A tyrosine on a loop of Cadherin-6, a calcium-dependent cell adhesion protein, marked one end of the site addressed by this 63-residue minibinder. The rest comprised an exposed strand edge, a hydrophobic patch beside it and nearby polar loops.

Target sequence: EFYETFVCEKAKADQLIQTLHAVDKDDPYSGHQFSFSLAPEAASGSNFTIQDNKDNTAGILTRKNGYNRHEMSTYLLPVVISDNDYPVQSSTGTVTVRVCACDHHGNMQSCHAEALIHPLEVLFQ

Starting binder: SRLMFGPFNFEEDIAELKNELEQLRRNADEDDAEDRRKIRALERMIERYERRWEKDMRLLARQ

A model of the two together, with the target as the first chain:
């Protein structure tokens, strides 16, 4: 249940980096609407925001201009989804955001501390 | 109910939903209300995801 996504060191604030979607495994055809938010302990001071699109998806957006992988290479975002049933049910999962170096073309290169770009290493990141 | 979320890989996920819809249509009993309900729900979900994909593409183009 860990989801990993990536952000470019040169990203600007308010840029979409990943869209999430909600699934009800017990009734995937229910048509219920779910809401997304950051867990209360992470809501203030987060380096990313969760924007609920109100269509059972939500965007993870940057909150600042630039991320320095040598200061903080990985962020953990505890995301909560809730239904609007009675009683209300919710679930929490963690999204990992990894900071990567970017080239002039926007391609991410050094997503790990020791990562090197090698032809075979590009295969299936 | 078990609520989960995951990354939306819109092109791949939409293609998978369309394949599931095709399988449902092929196997469905036209007189079965539950089969019709599943088909309509999946059609609505695909439409919703395609709209989200288009909106996300517009946003990314402005970044």
């Amino acid at each position: 249940e860990f989801y990993e996504t990536f952000v470019c060191e040169k990203a600007k604030a308010d840029q979409l980096i990943q869209t999430l979607h909600a699934v009800d495994k017990d009734d995937p055809y229910s048509g219920h609407q779910f809401s997304f938010s950051l867990a209360p302990e992470a809501a203030s001071g987060s380096n990313f925001t969760i924007q609920d699109n109100k269509d059972n998806t939500a965007g993870i957006l940057t909150r600042k201009n630039g991320y320095n992988r040598h200061e903080m290479s990985t962020y953990l975002l505890p995301v909560v989804i809730s239904d609007n049933d009675y009683p209300v049910q919710s679930s929490t999962g963690t999204v990992t955001v990894r900071v990567c170096a970017c080239d002039h073309h926007g391609n991410m290169q050094s997503c790990h501390a020791e990562a090197l770009i090698h032809p075979l290493e590009v295969l299936f990141q | 109910s078990r609520l989960m979320f995951g990354p939306f890989n819109f092109e791949e996920d939409i293609a998978e939903l369309k394949n599931e819809l095709e399988q449902l249509r092929r196997n469905a009993d036209e007189d079965d209300a539950e089969d019709r309900r599943k088909i309509r729900a999946l059609e609505r979900m695909i439409e919703r995801y395609e709209r989200r994909w288009e909106k996300d593409m517009r946003l990314l183009a402005r970044q």

Every structure and outcome described here was computed, and none was measured. The binder began with a short strand paired against the target's strand edge, followed by two helices. Each step made substitutions in the running best, initially the starting binder, and was compared with it.

## Step 1

L3T+R52Q altered both the binder's strand and its second helix. L3 had packed against target D24, F34, I81, S82 and Q89, while R52 had lain on target N53 and T57 and formed a salt bridge with D55. The variant ranked far lower. No reliable pose emerged, perhaps because a hydrophobic contact and a charge pair were sacrificed together.

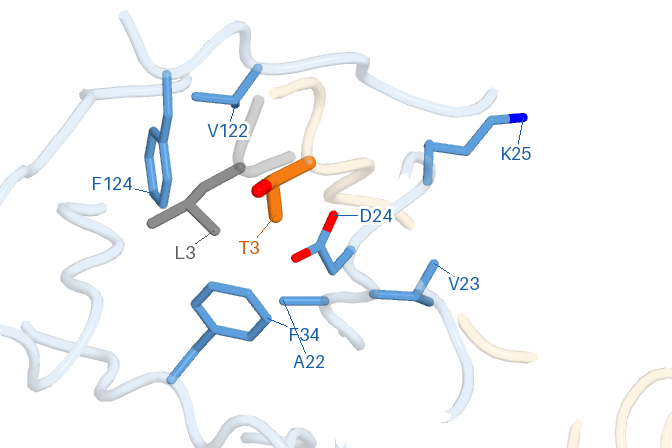
L3T is shown near target V23, D24 and F34, with the old side chain gray, the new one orange and target residues blue. Throughout, dashed lines are the polar contacts of just the one model drawn; the discussion ignores those that don't recur across predictions.

## Step 2

In S1Y+R2K+G6T+K38L, S1 had lacked a steady contact, R2 and G6 had paired with the backbone of target K25 and H21, and K38 had rested on target Y29. The result was far inferior by the score. The backbone pairing survived, and binder Y1 and T6 added hydrogen bonds to target Q89 and H21, although L38 left Y29. These contacts did not explain so large a fall.

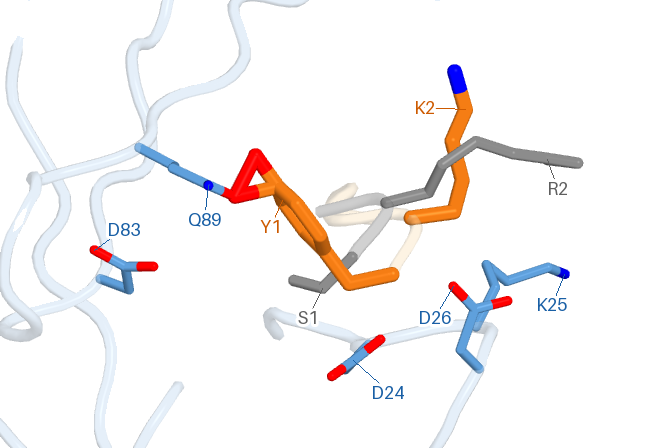
S1Y and R2K are shown with target K25, D26 and Q89.

## Step 3

A41N replaced a second-helix alanine that had packed against target Y29. This design was predicted to bind more tightly and became the running best. Binder N41 hydrogen-bonded to the backbone of target Y29 and S30. Loops often leave backbone groups unpaired, and a short amide probably satisfied them as a methyl group could not.

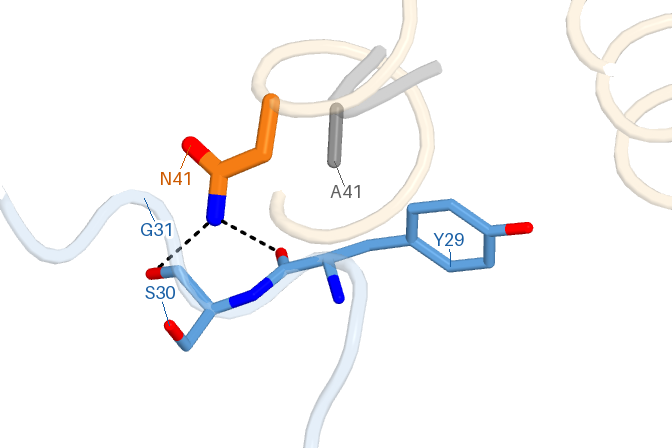
A41N is shown beside target Y29, S30 and G31.

## Step 4

L59W enlarged a residue near the end of the second helix that had touched target L16. It ranked worse. The tryptophan reached target Q15 and L16, but binder L60 and Q63 stopped packing on L16, suggesting that the bulky ring crowded out its neighbors.

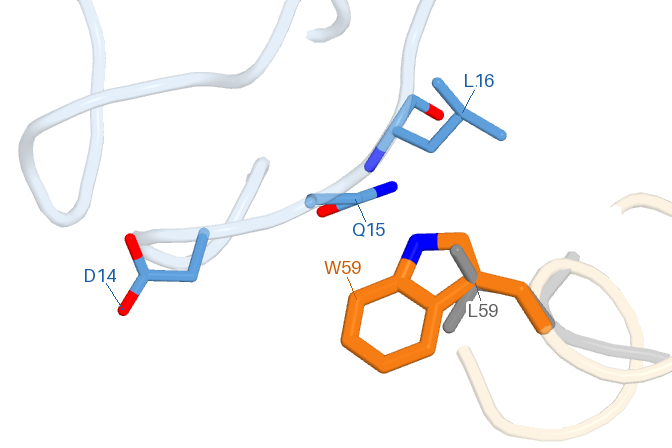
L59W is shown with target D14, Q15 and L16.

## Step 5

E20N+N41F+R48E+L59I spanned both helices. E20 had hydrogen-bonded to target Y29 and N41 to the backbone of that loop; R48 had grazed target D55, and L59 had touched target L16. The model judged the variant less likely to bind. Binder N20 and E48 made no steady contacts, F41 lay against target Y29 and G31, and I59 kept L16. Trading hydrogen bonds for packing at the loop may have contributed, though no substitution was isolated.

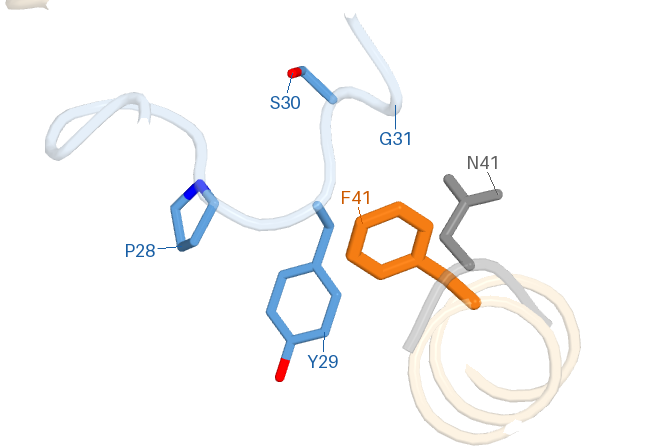
N41F is shown against target P28, Y29, S30 and G31.

## Step 6

G6H+L59W changed the strand glycine paired with target H21 and the leucine resting on target L16. The pair ranked lower. Binder H6 kept the pairing, hydrogen-bonded to target Y3 and touched V23, while binder Q63 again lost target L16. Since L59W had been unfavorable alone, it was the likelier cause.

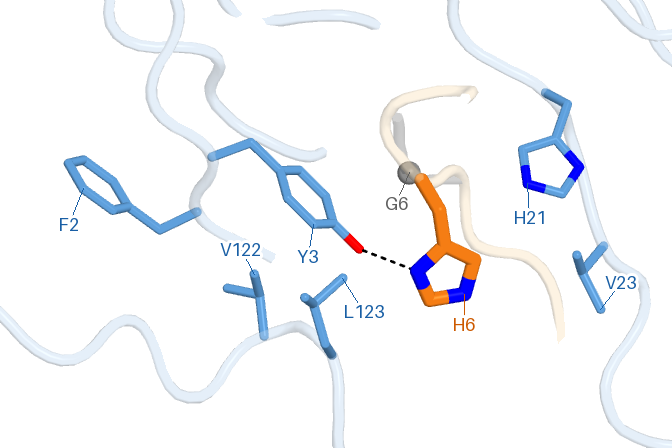
G6H is shown among target Y3, H21 and V23.

## Step 7

G6H+P7L changed that glycine and the adjacent proline, which had packed on target Y3. The ranking was essentially unchanged, and neither substitution was kept. Binder H6 hydrogen-bonded to target Y3, and L7 touched target Y3 and Q18. Both seemed tolerated, but the added contacts brought no evident gain.

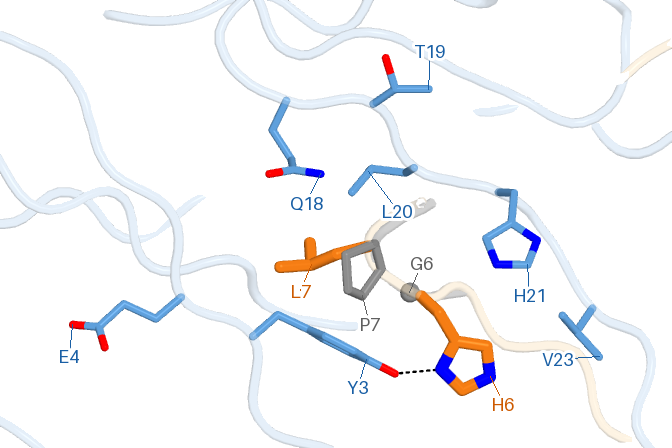
G6H and P7L are shown with target Y3, Q18, H21 and V23.

## Step 8

S1A+F5H+Y49R+R52N involved the strand region and second helix. S1 had only brushed the target, whereas F5 had sat among target L20, V79, I81, G93 and V95. Y49 had contacted target H21 and T57, and R52 had paired with target D55. The design ranked far worse, with no dependable pose. A polar ring in the hydrophobic patch and the missing salt bridge were both plausible causes.

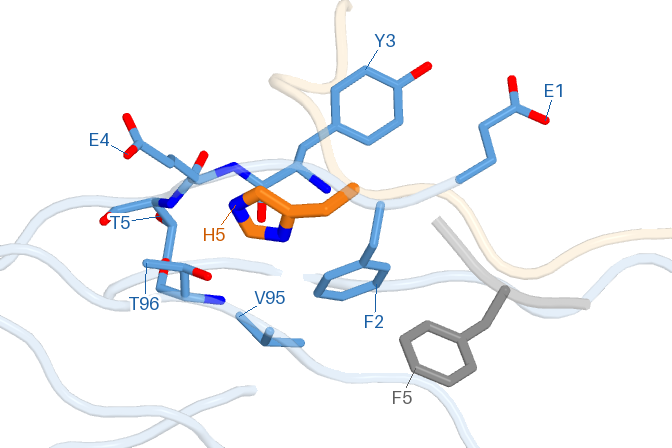
F5H, overlaid on the earlier pose, is shown near target Y3 and V95.

## Step 9

F5W+F8W+N41R+D56S replaced F5 in the hydrophobic patch, F8 on target T19, L20, H21 and T57, N41 at the target's Y29 loop, and D56 on target L16 and T19. It was about equal by the score and was not adopted. The pose shifted: binder W5 kept target V79 and I81 and reached L120, W8 hydrogen-bonded to target H21, and R2 formed a salt bridge with target E121. Binder R41 scarcely met target Y29, while S56 kept its bond to target T19. New contacts near the target's C-terminus may have offset the losses.

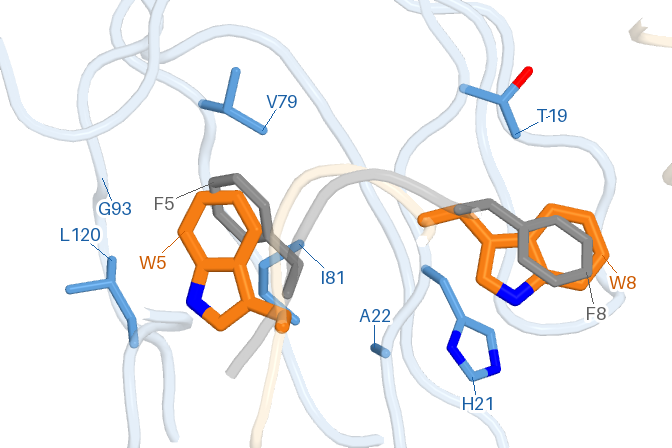
F5W and F8W are shown with target T19, H21, V79, I81 and L120.

## Step 10

L3F+F5L+R52Q+L59Y exchanged the strand residues lying on target F34, V79 and I81, along with the partners of target D55 and L16. Predicted binding was far weaker, and the binder could not be placed with confidence. Keeping the strand hydrophobic was not enough, possibly because its shape changed or because binder R52 was again absent.

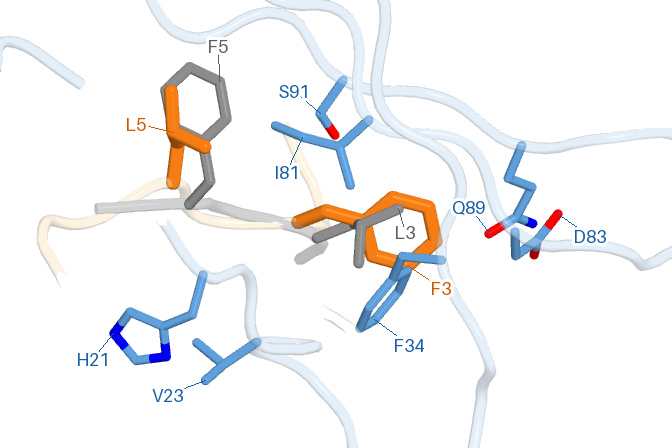
L3F and F5L are shown near target V23, F34 and I81.

## Step 11

R52Y alone replaced the arginine that had packed on target N53 and T57 and paired with D55. The variant ranked far lower and had no trustworthy pose. Tyrosine offers packing surface but no positive charge, so the salt bridge, together with arginine's flexible reach, probably anchored the helix. This loss could also have sufficed in steps 1, 8 and 10.

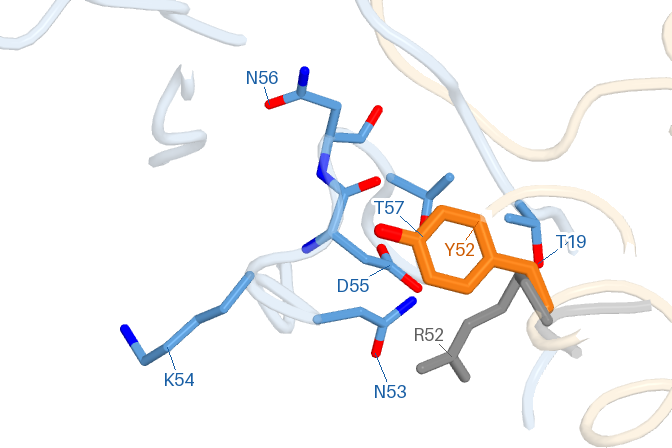
R52Y, overlaid on the earlier pose, is shown with target N53, D55 and T57.

## Step 12

L17Y+L59I changed a first-helix leucine without steady target contact and the leucine on target L16. The design ranked about level, and the running best stood. Binder Y17 grazed target H21 and V23, Y49 lost H21, and I59 stayed on target L16. Isoleucine, being the same size as leucine, apparently served there.

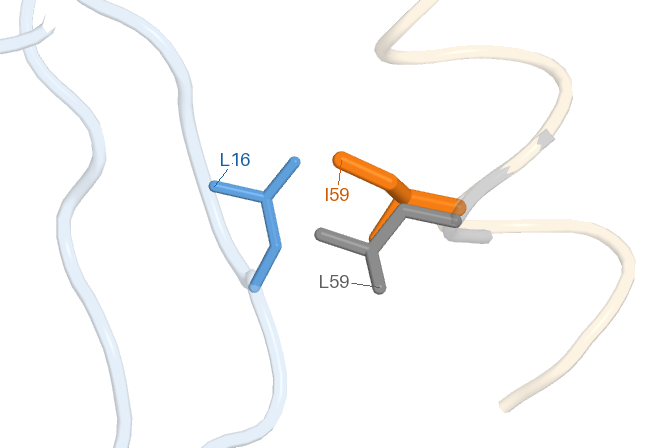
L59I is shown beside target L16.

## Step 13

F5R+R52H replaced the phenylalanine in the hydrophobic patch and the arginine facing target D55. By the model, this variant was far less likely to bind, and its pose was unresolved. Burying a charge among nonpolar residues is costly, and a short, mostly neutral histidine was unlikely to sustain the salt bridge.

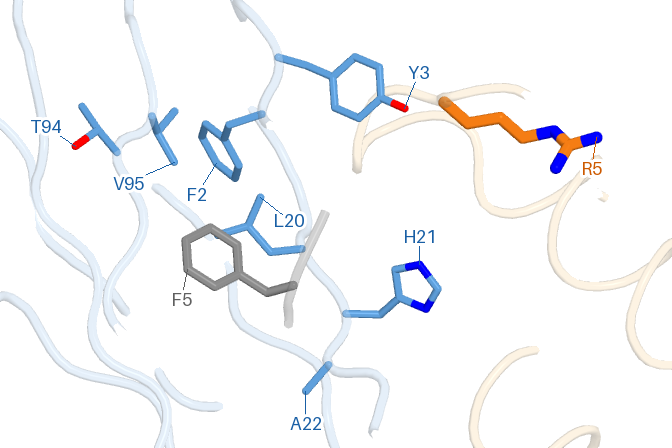
F5R, overlaid on the earlier pose, is shown near target Y3, L20 and V95.

## Step 14

L3P altered the leucine packed against target D24, F34, I81 and S82. The ranking hardly moved, and the proline was not retained. It still touched target F34 and I81 and kept a backbone bond to S91, although binder R2 lost its pairing with target K25. A compact nonpolar ring thus seemed adequate at this end of the strand.

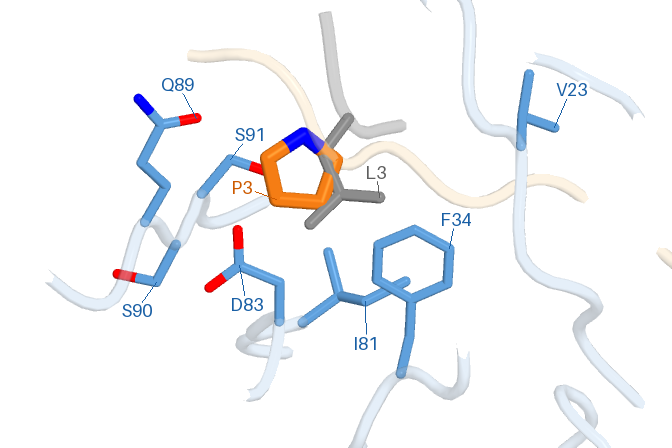
L3P is shown with target F34, I81, Q89 and S91.

## Step 15

F8Y+R52V+L59F+Q63F affected F8 on target T19 to H21, R52 at target D55, and the C-terminal L59 and Q63, both on target L16. The outcome was far inferior by the score, with no credible pose. Removal of binder R52 was probably enough, leaving the aromatic substitutions impossible to judge.

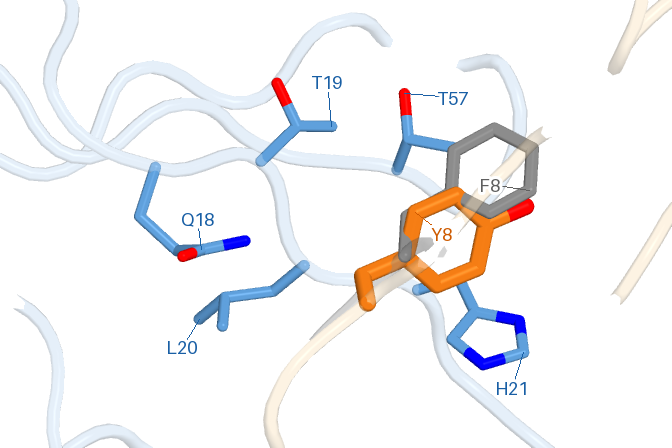
F8Y, overlaid on the earlier pose, is shown with target T19, L20, H21 and T57.

## Step 16

P7L+F8M changed the end of the strand, where P7 had touched target Y3 and F8 had paired with target T19 and packed on L20, H21 and T57. The variant ranked higher and became the running best. Binder L7 added target Q18, while M8 kept target T19 and H21 and gained a backbone bond to Q18. A flexible methionine may have let the strand settle better. P7L had been neutral alongside G6H, but F8M was never tested alone, so the credit belonged to the pair.

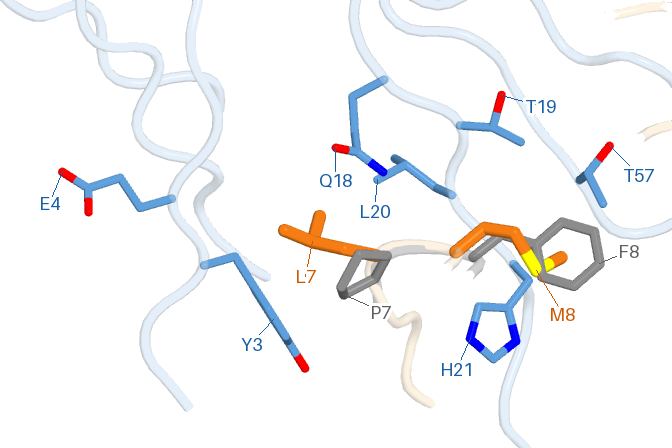
P7L and F8M are shown with target Y3, Q18, T19 and H21.

## Step 17

M4V+G6H+D13T+E20D covered the strand and first helix. M4 had paired with target V23 and packed on K25, G6 had paired with target H21, D13 had skimmed H21, and E20 had hydrogen-bonded to target Y29. This combination ranked better and was carried forward whole. Binder V4, T13 and D20 preserved their predecessors' contacts, and H6 added a hydrogen bond to target Y3 and packing on H21. Valine's preference for strands and the loss of a flexible glycine may have steadied the pairing, though no single substitution could be credited.

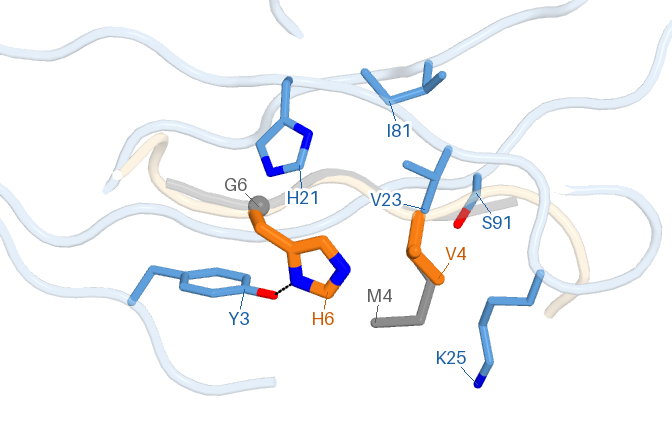
M4V and G6H are shown with target Y3, H21, V23 and K25.

## Step 18

R2Q+F5I+R37K+Q63F replaced R2 beside target K25 and D26, F5 in the hydrophobic patch, R37 bonded to the backbone of target Y29 and S30, and Q63 bonded to that of target L16. The design was predicted to bind more weakly. Binder Q2 kept the backbone pairing, but I5 lost target Y3 and V95, K37 only brushed target S30, and F63 retained only target Q15. A less fully occupied patch and the missing hydrogen bonds probably shared the cost.

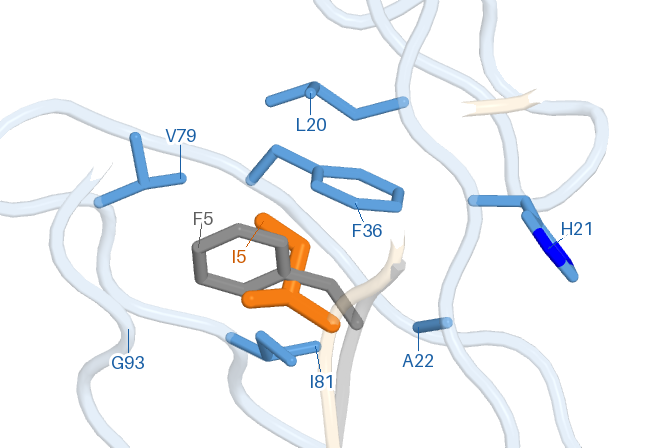
F5I is shown among target L20, V79, I81 and G93.

## Step 19

V4D+F5V+D20W+Q63N changed V4 on target V23 and K25, F5 in the patch, D20 at target Y29 and Q63 at target Q15 and L16. It ranked far worse and gave no well-defined pose, even with binder R52 intact. Aspartate is a poor strand former and valine may have underfilled the patch, but the substitutions could not be separated.

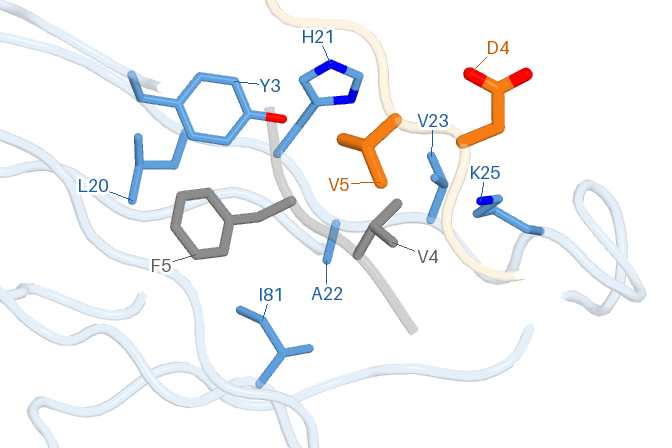
V4D and F5V, overlaid on the earlier pose, are shown with target L20, V23, K25 and I81.

## The resulting design

The best design overall came from step 17 and carried M4V+G6H+P7L+F8M+D13T+E20D+A41N. It ranked far higher than the starting binder, and its predicted interface was confident.

Final binder: SRLVFHLMNFEETIAELKNDLEQLRRNADEDDAEDRRKIRNLERMIERYERRWEKDMRLLARQ

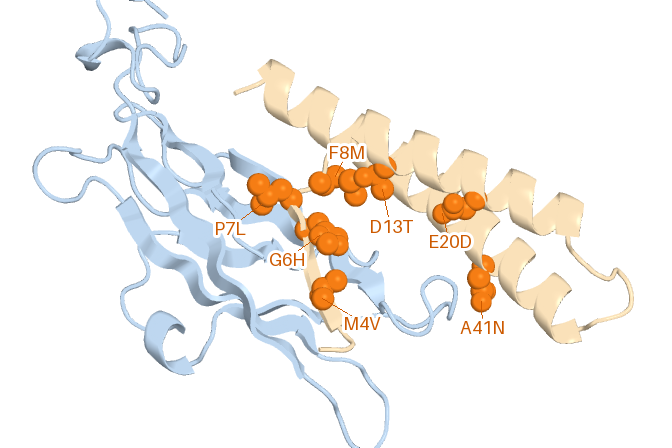
The final complex is shown with the target pale blue, the binder pale orange and side chains differing from the start as orange spheres.

The predictions favored a binder strand paired along target T19 to K25, with a nonpolar residue at binder position 3 against target F34 and I81 and phenylalanine at position 5 over target L20, V79, I81 and V95. Valine, histidine, leucine and methionine suited binder positions 4, 6, 7 and 8, on evidence from combined substitutions.

On the helices, the clearest predicted requirement was binder R52 opposite target D55, since every variant lacking it lost a reliable pose. The target's Y29 loop favored hydrogen-bonding partners, chiefly asparagine at binder position 41, accompanied by R37 and an acidic residue at position 20. Target L16 was suited by leucine or isoleucine at binder position 59, beside L60 and Q63. The predictions argued against replacing binder R52 or putting tryptophan at position 59 and, less directly, against small or polar side chains at position 5.